# A minibinder at the strand edges of a Mut7-C RNAse domain

A loop tyrosine marks this site on the Mut7-C RNAse domain-containing protein from Methanopyri, lying where a strand and a helix of a 69-residue minibinder meet the target. All structures and binding effects described here are computed, and none is measured.

Target sequence: MLEKLCRWLRLLGYPTVSAWDIVDPREHEGDEDEVLLELAAEGHLLITRDGVLADRAGRGAIRVESGDVAGQLAEVLTFLGDEPVMNPDESRCPDCNAMVVRVEEGNPGPFEVTWMCPECRKRYWVGGHWREMEAFLDRVRRLMDGAPASSR

Starting binder: QNAVASVISLIPYGGYSEAELDWLERELFASSAEDLRAFRELRASQMRTIDDFREFRRLRRRAYRRRRQ

Here is the predicted structure of the unmutated complex.
């Protein structure tokens, strides 16, 4: 559900993970909410659709109400006071959460510049797929501009 | 709903490695004494709050705008 949101936040430059990548739910059966609340107390900002968890975490969580990723991202960026603008020099790898590194030499094909994840070595560049992502972020901006001023 | 995918976390504090912070200092902020000083103050504070993270994001964006122009 929130995996797409996580990947988009990484692309926008936020260090972002699934909470369950940090916490093994098998080791905490029956007290998962308490472990998540401890992450919030340690300075994590939890993003969840679970209203009870969000109520318990208070300022340590954002409750997202939308069922689709564009609405979810609009809600998060509104809370953060940030804009849905992608800059590859700021981006993090959507798979690894590592900061991507600009590569100006030795690039394949016609590209003068690419970006590479130093962990998985996946390469990124500005092309047709990038333009589709920019169109998606334009939609997110329109949702943010038209959204009511409610961040419950 | 899948319980596994129901919670994500932004990691403002500790979400950047020392290597990433060294890279930012050297490659992005070092070209402006003002930006470098501001970044070093944020780095020393360890970006403990979401407000520190917002300031870091604002600083990065300012530095990237200058670099691209």
């Amino acid at each position: 559900m929130l995996e797409k949101l996580c990947r988009w936040l990484r692309l926008l430059g936020y260090p972002t993970v699934s909470a369950w990548d940090i916490v093994d739910p098998r080791e905490h059966e029956g007290d998962e909410d308490e472990v998540l609340l401890e992450l919030a107390a340690e300075g994590h900002l939890l993003i969840t659709r679970d209203g009870v968890l969000a109520d318990r975490a208070g300022r340590g969580a954002i409750r997202v109400e939308s069922g689709d990723v564009a609405g979810q991202l609009a809600e998060v960026l509104t809370f953060l006071g940030d804009e849905p603008v992608m800059n590859p020099d700021e981006s993090r790898c959507p798979d690894c959460n590592a900061m991507v590194v600009r590569v100006e030499e030795g690039n394949p094909g016609p590209f003068e510049v690419t970006w590479m994840c130093p962990e998985c070595r996946k390469r990124y560049w500005v092309g047709g797929h990038w333009r589709e992502m920019e169109a998606f972020l334009d939609r997110v901006r329109r949702l943010m501009d038209g959204a009511p001023a409610s961040s419950r | 709903q899948n319980a596994v995918a129901s919670v994500i976390s932004l990691i403002p504090y500790g979400g950047y490695s020392e290597a990433e912070l060294d890279w930012l200092e050297r490659e992005l902020f070092a070209s402006s004494a003002e930006d470098l000083r501001a970044f070093r103050e944020l780095r020393a504070s360890q970006m403990r709050t979401i407000d520190d993270f917002r300031e870091f994001r604002r600083l990065r964006r300012r530095a990237y705008r200058r670099r691209r122009q």

That tyrosine is the target's Y14. Beside it, binder residues 8 to 11 form a strand that pairs with the target backbone around V17 and I47. The binder's second helix covers target M99, and its fourth presents arginines to target D82, D89 and E90.

## 1. R57->A/R61->E/R68->I

For this binder, R57->A/R61->E/R68->I is predicted to hinder binding severely. In the starting design, R57 and R61 form salt bridges with target D82 and E90, and R68 with target D89. The candidate cannot be placed reliably, but removing positive charges and adding a negative one probably suits this acidic surface poorly.

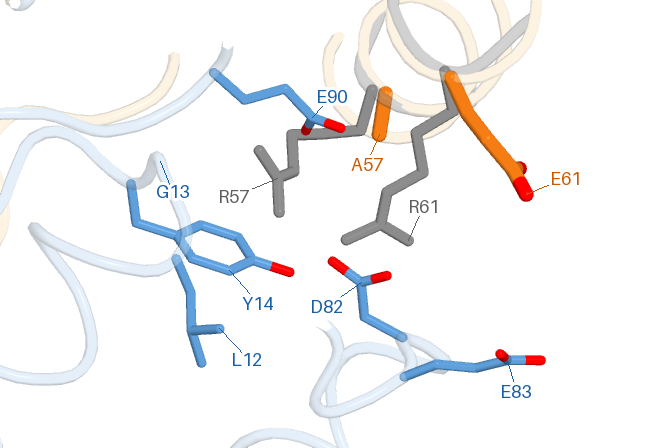
R57->A/R61->E laid onto the earlier pose near target D82 and E90, with old side chains gray, new ones orange and target residues blue. Each close-up shows one of several predicted models, with close polar atoms joined by dashes; the discussion ignores those that don't recur across predictions.

## 2. A5->Q/G15->R/R68->Q

The predicted verdict on A5->Q/G15->R/R68->Q is reduced binding. A5 only grazes the target, the G15 backbone hydrogen-bonds to target R92, and R68 engages target N87 and D89. With no dependable pose, repulsion near R92 and loss of the D89 salt bridge are only possible explanations.

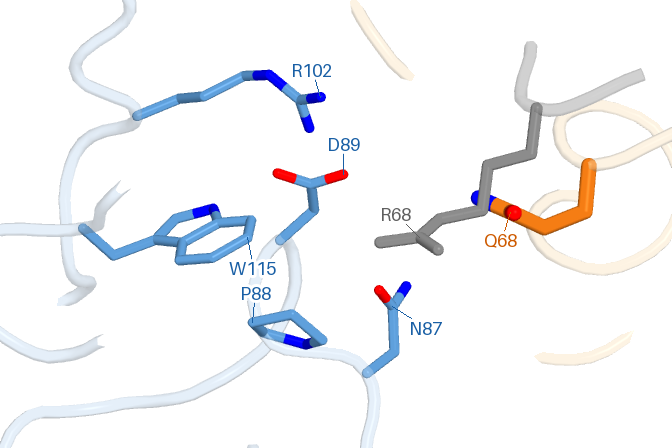
R68->Q beside target N87, D89 and R102.

## 3. S6->T/R57->D/R61->L/Y64->F

Computed affinity with S6->T/R57->D/R61->L/Y64->F declines steeply from the running best. S6 makes little contact, but the other substitutions remove the arginines facing target D82 and E90 and the hydroxyl available to the target's D89 backbone. The new arrangement is uncertain, though charge mismatch is again plausible.

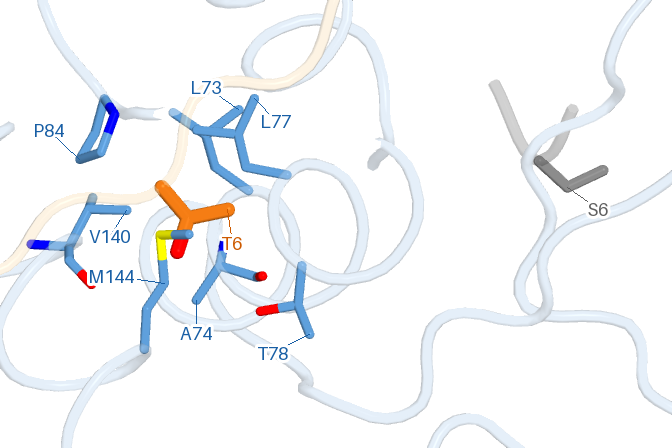
S6->T laid onto the earlier pose, with target L73, L77 and T78.

## 4. V4->L/V7->L/S9->V/F53->Q

Should V4->L/V7->L/S9->V/F53->Q be made, recognition of the target is expected to deteriorate. The pose shifts: L4 lies against target A19 and W20, while L7 and V9 pair with target I47 and L45 instead of A19 and V17. Q53 keeps target P15 but loses Y14, and binder W23 and L24 leave target M99. The lost hydrophobic contact may outweigh the gains.

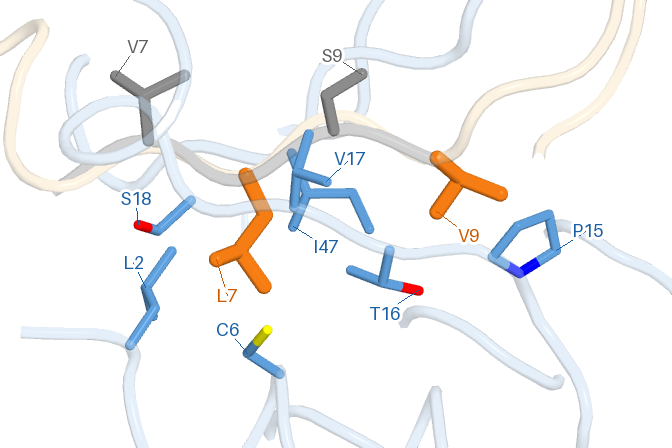
V7->L/S9->V among target C6, V17, S18 and I47.

## 5. I8->V/S9->A/L10->M/P12->N

For this binder, I8->V/S9->A/L10->M/P12->N greatly helps predicted binding. Much of the strand slips by one residue. V8 and A9 both pair with target I47, and A9 sits against target L5 and C6, as I8 did. M10 takes over the backbone bond to target V17 and reaches target I22, L39 and L46. N12 pairs with target P15, while binder I11 inherits the old L10 site by target Y14.

Replacing proline frees a backbone NH, which may favor this register, although no substitution is isolated. The candidate becomes the running best despite losing the R61 and R68 salt bridges to target E90 and D89, respectively.

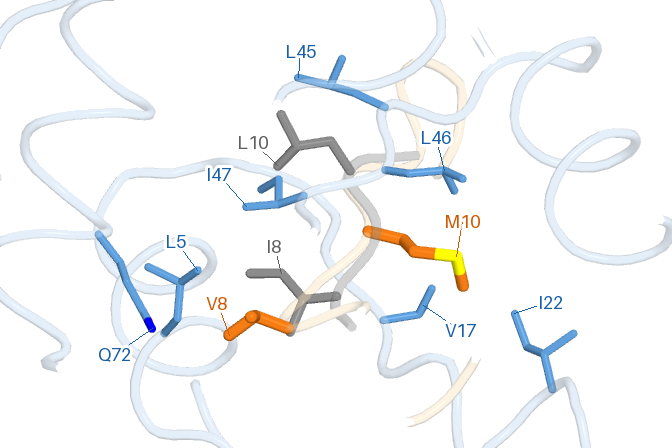
L10->M/I8->V near target L5, V17, I22 and I47, with the old binder laid onto the new pose.

## 6. Y13->F/E20->M/R60->M

The computed verdict on Y13->F/E20->M/R60->M is sharply reduced binding. In the running best, Y13 lies along target G43 to L45, E20 engages target R92 and M99, and R60 rests on target E90. Methionine cannot keep the R92 salt bridge, but without a credible pose the blame cannot be apportioned.

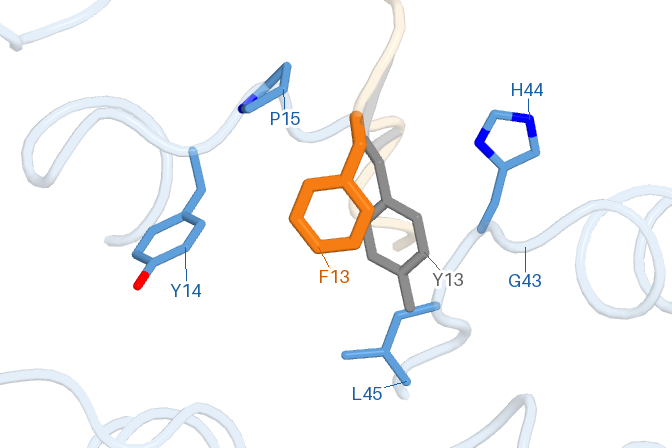
Y13->F beside target G43, H44 and L45.

## 7. F53->M/R54->H/R57->A/R60->F

Modelled affinity with F53->M/R54->H/R57->A/R60->F falls far below the running best. Beforehand, F53 and R57 flank target Y14, R54 bonds to the target's F79 backbone, and R57 pairs with target D82. No reliable placement emerges, perhaps because this helix face loses aromatic packing and charge together.

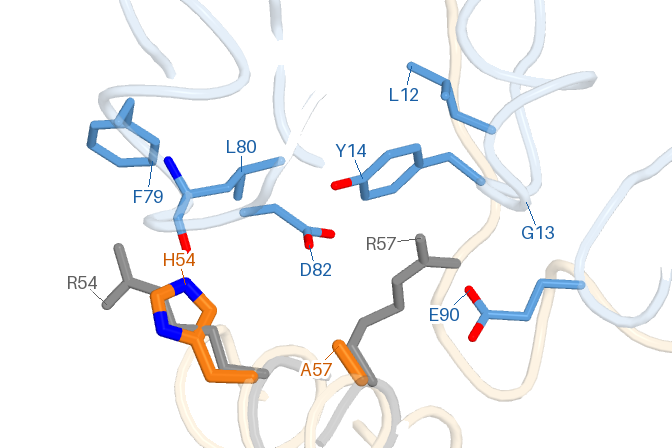
R57->A/R54->H laid onto the earlier pose near target Y14, F79 and D82.

## 8. V7->L/Y13->F/L24->I/R54->Y

With V7->L/Y13->F/L24->I/R54->Y, recognition is predicted to deteriorate badly. L7 gives up valine's packing against target A19 and L36, and F13 retains target L45 but loses G43 and H44. I24 still meets target M99, and Y54 bonds to the backbone of target L80 instead of F79. Positions 7 and 13 look the likelier culprits.

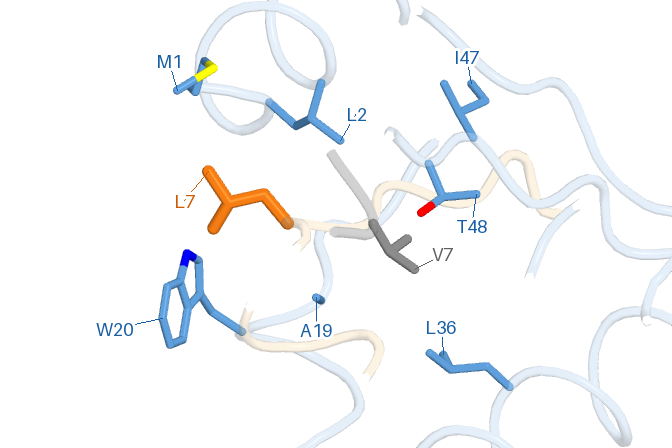
V7->L with target L2, A19, L36 and I47.

## 9. V8->A/A9->M/I11->L/E20->I

For this binder, V8->A/A9->M/I11->L/E20->I is expected to hinder binding greatly. The original strand residues fit against target L5, C6, L9 and Y14, where methionine at binder position 9 might be too large. Isoleucine also cannot replace E20's salt bridge to target R92. The pose is too uncertain to test either idea.

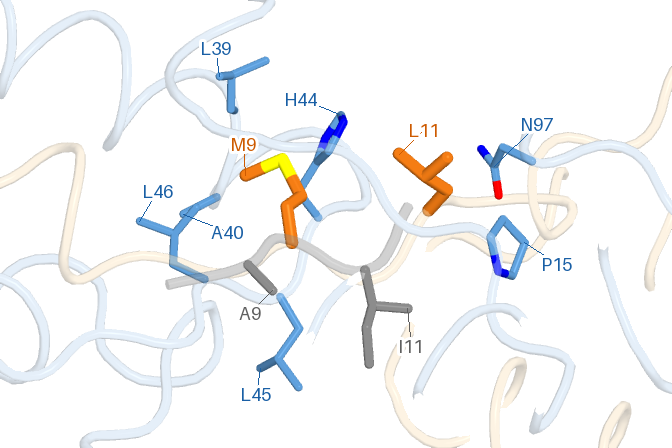
A9->M/I11->L laid onto the earlier pose, with target P15, L39, H44 and L45.

## 10. N12->S/Y16->H/R60->N

The predicted verdict on N12->S/Y16->H/R60->N is improved binding. S12 keeps its backbone bond to target P15 but leaves target H44, H16 loses the bond to target G13, and N60 only brushes target E90. Those losses hardly explain a gain. Elsewhere, however, binder Y13 bonds to the backbone of target H44, and binder R61 to that of target E83 and V85. All three substitutions carry forward.

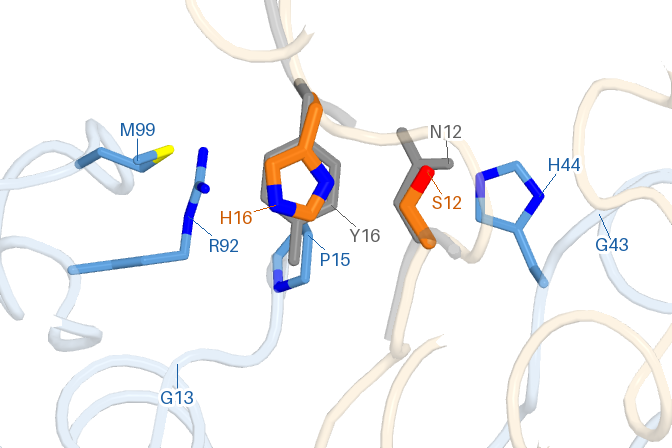
Y16->H/N12->S near target G13, P15 and H44.

## 11. V4->A/S12->P/H16->Y

Computed affinity with V4->A/S12->P/H16->Y shows no real departure from the running best. A4 keeps target E32 but loses A19, W20 and V23. P12 trades the backbone bond to target P15 for contact with target H44, while Y16 bonds to target G13 again. Gains and losses may cancel, and the candidate is not retained.

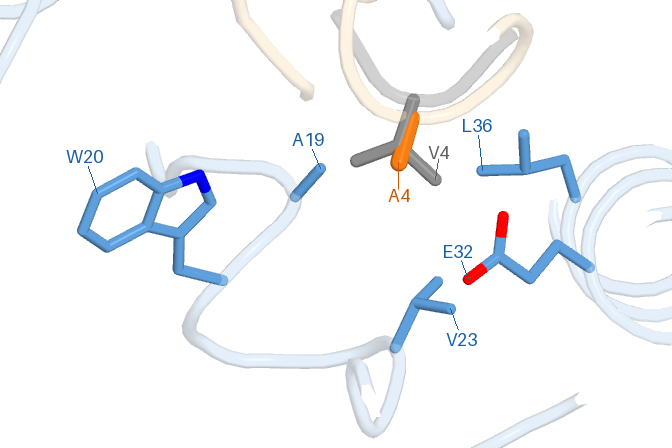
V4->A beside target A19, W20, V23 and E32.

## 12. I11->L

Should I11->L be made alone, modelled recognition deteriorates sharply. Isoleucine nestles among target L9, Y14, L45 and I47 and pairs with the L45 backbone, whereas leucine merely skims target P15 and H44. Both are hydrophobic and equal in size, so shape probably matters: isoleucine's beta branch favors a strand and may fit this recess better.

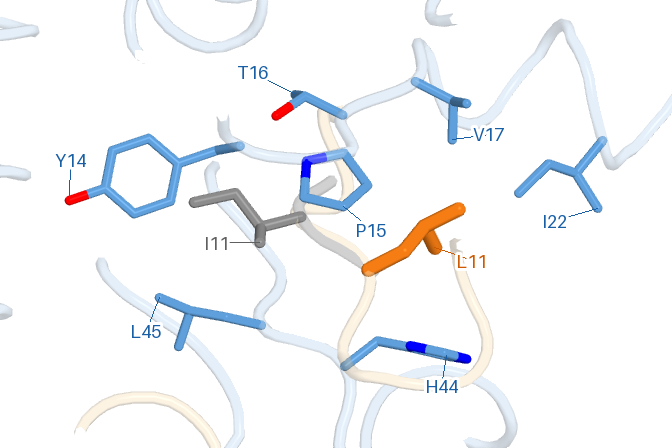
I11->L among target Y14, P15, H44 and L45.

## 13. S12->N

For this binder, S12->N is predicted to be binding-neutral. Both residues make the backbone bond to target P15. Asparagine adds packing against target H44, while binder Y13 loses its hydrogen bond to that residue's backbone. The position seems tolerant, and serine stays.

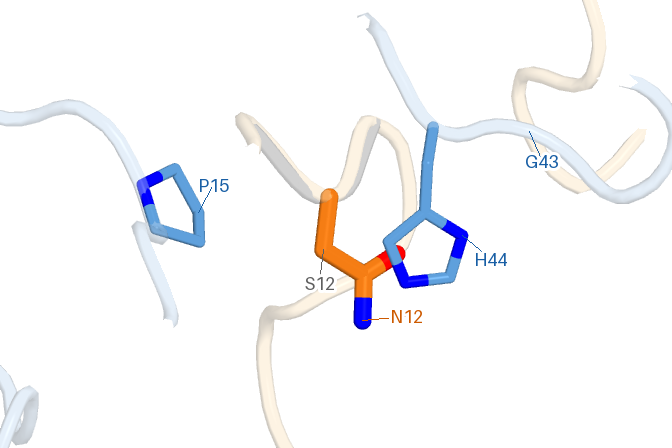
S12->N beside target P15, G43 and H44.

## 14. Y13->F

The computed verdict on Y13->F is greatly reduced binding. Without its hydroxyl, the ring lies against target L45 and L80, and the residue loses its packing and hydrogen bonds with target G43 and H44. Candidate 13 loses the H44 bond at no evident cost, so the wider displacement, including the broken G43 pairing, is the likelier cause.

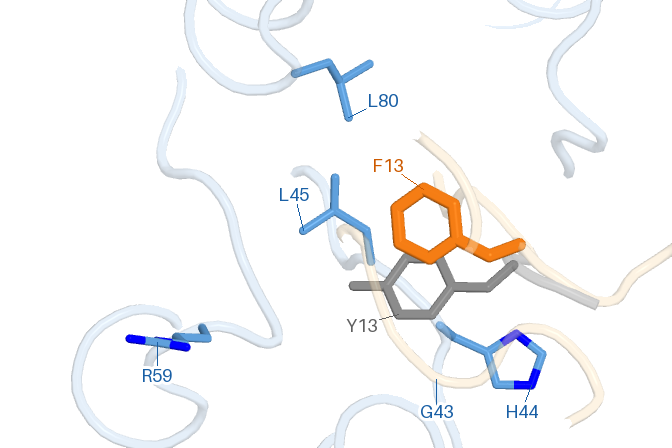
Y13->F with target G43, H44, L45 and L80.

## 15. A9->S/F53->N/R54->S

Predicted affinity with A9->S/F53->N/R54->S drops far below the running best. A9 had faced target L5 and C6, F53 target Y14, and R54 the target's F79 backbone. Small polar side chains probably serve these greasy surfaces badly, though there is no trustworthy pose to confirm it.

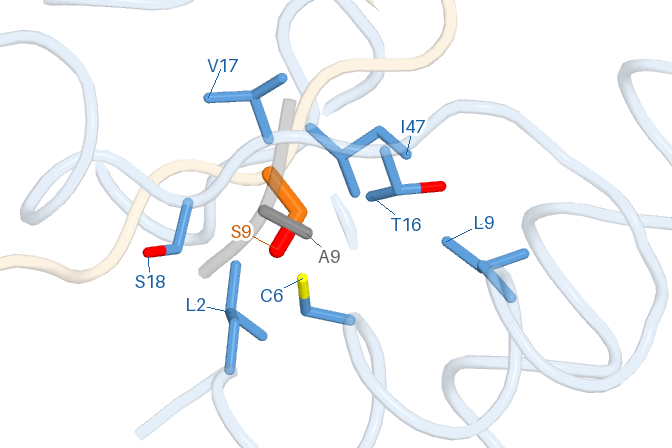
A9->S near target C6, L9 and I47.

## 16. H16->Y

Should H16->Y be made, recognition of the target is expected to improve. Either ring rests on target P15, but with tyrosine the binder's G15 backbone regains its bond to target R92, and binder M10 gains target H44 while losing A19. The larger ring may seat the loop better. This becomes the running best, suggesting that candidate 10 succeeds despite its histidine.

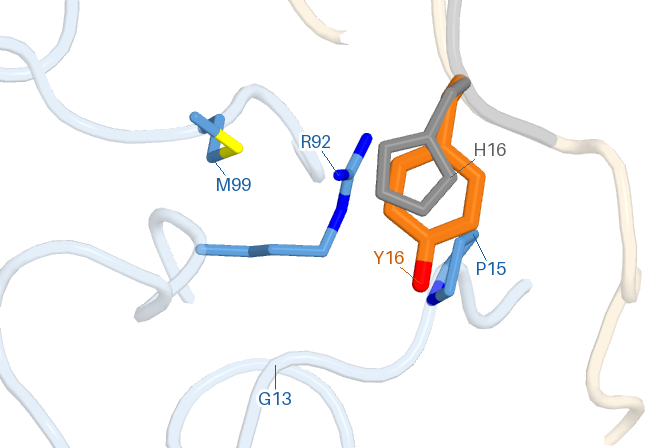
H16->Y near target G13, P15, R92 and M99.

## 17. Q1->K/A3->H/E20->Y

For this binder, Q1->K/A3->H/E20->Y strongly hinders predicted binding. Q1 and A3 hardly engage the target, whereas E20 pairs with target R92 and bonds to the target's M99 backbone. Losing the carboxylate is the natural suspect, although it is not isolated and the binding mode is unresolved.

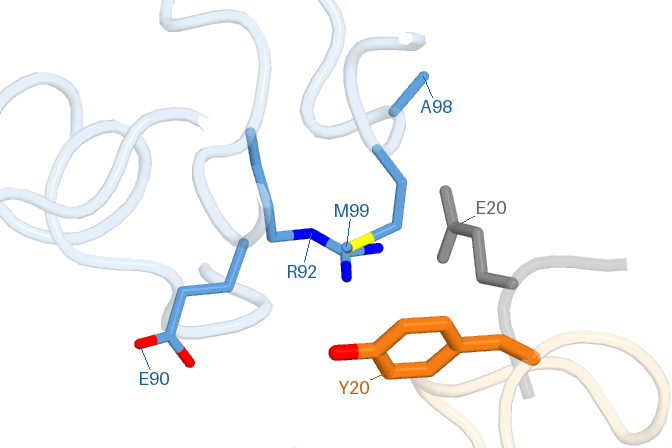
E20->Y beside target R92, A98 and M99.

## What this target wants

The best design is candidate 16, predicted to bind far better than the start. It carries I8->V/S9->A/L10->M/P12->S/R60->N.

Final binder: QNAVASVVAMISYGGYSEAELDWLERELFASSAEDLRAFRELRASQMRTIDDFREFRRLNRRAYRRRRQ

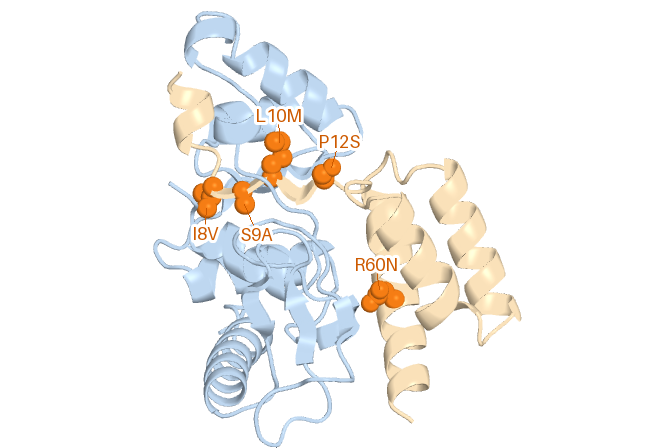
The final complex, with the target pale blue, the binder pale orange and side chains that differ from the start as orange spheres.

The predictions favor a binder strand paired on both edges, with compact V8 and A9 against target L5, a long hydrophobic M10 reaching target I22 and L39, and beta-branched I11 beside target Y14. Position 12 accepts serine or asparagine. Single substitutions give the firmest evidence, favoring isoleucine over leucine at 11, tyrosine over phenylalanine at 13, and tyrosine over histidine at 16.

Combined substitutions suggest keeping acidic E20 opposite target R92, aromatic F53 on target Y14, R54 at the target's F79 backbone, and basic R57 and R61 opposite target D82 and E90. Binder N60, which ends up hydrogen-bonded to target E90, may help but is never tested alone.

The predictions argue against stripping or reversing those charges, putting small polar residues on the hydrophobic contacts, and assuming that a conservative substitution is safe at binder position 11 or 13.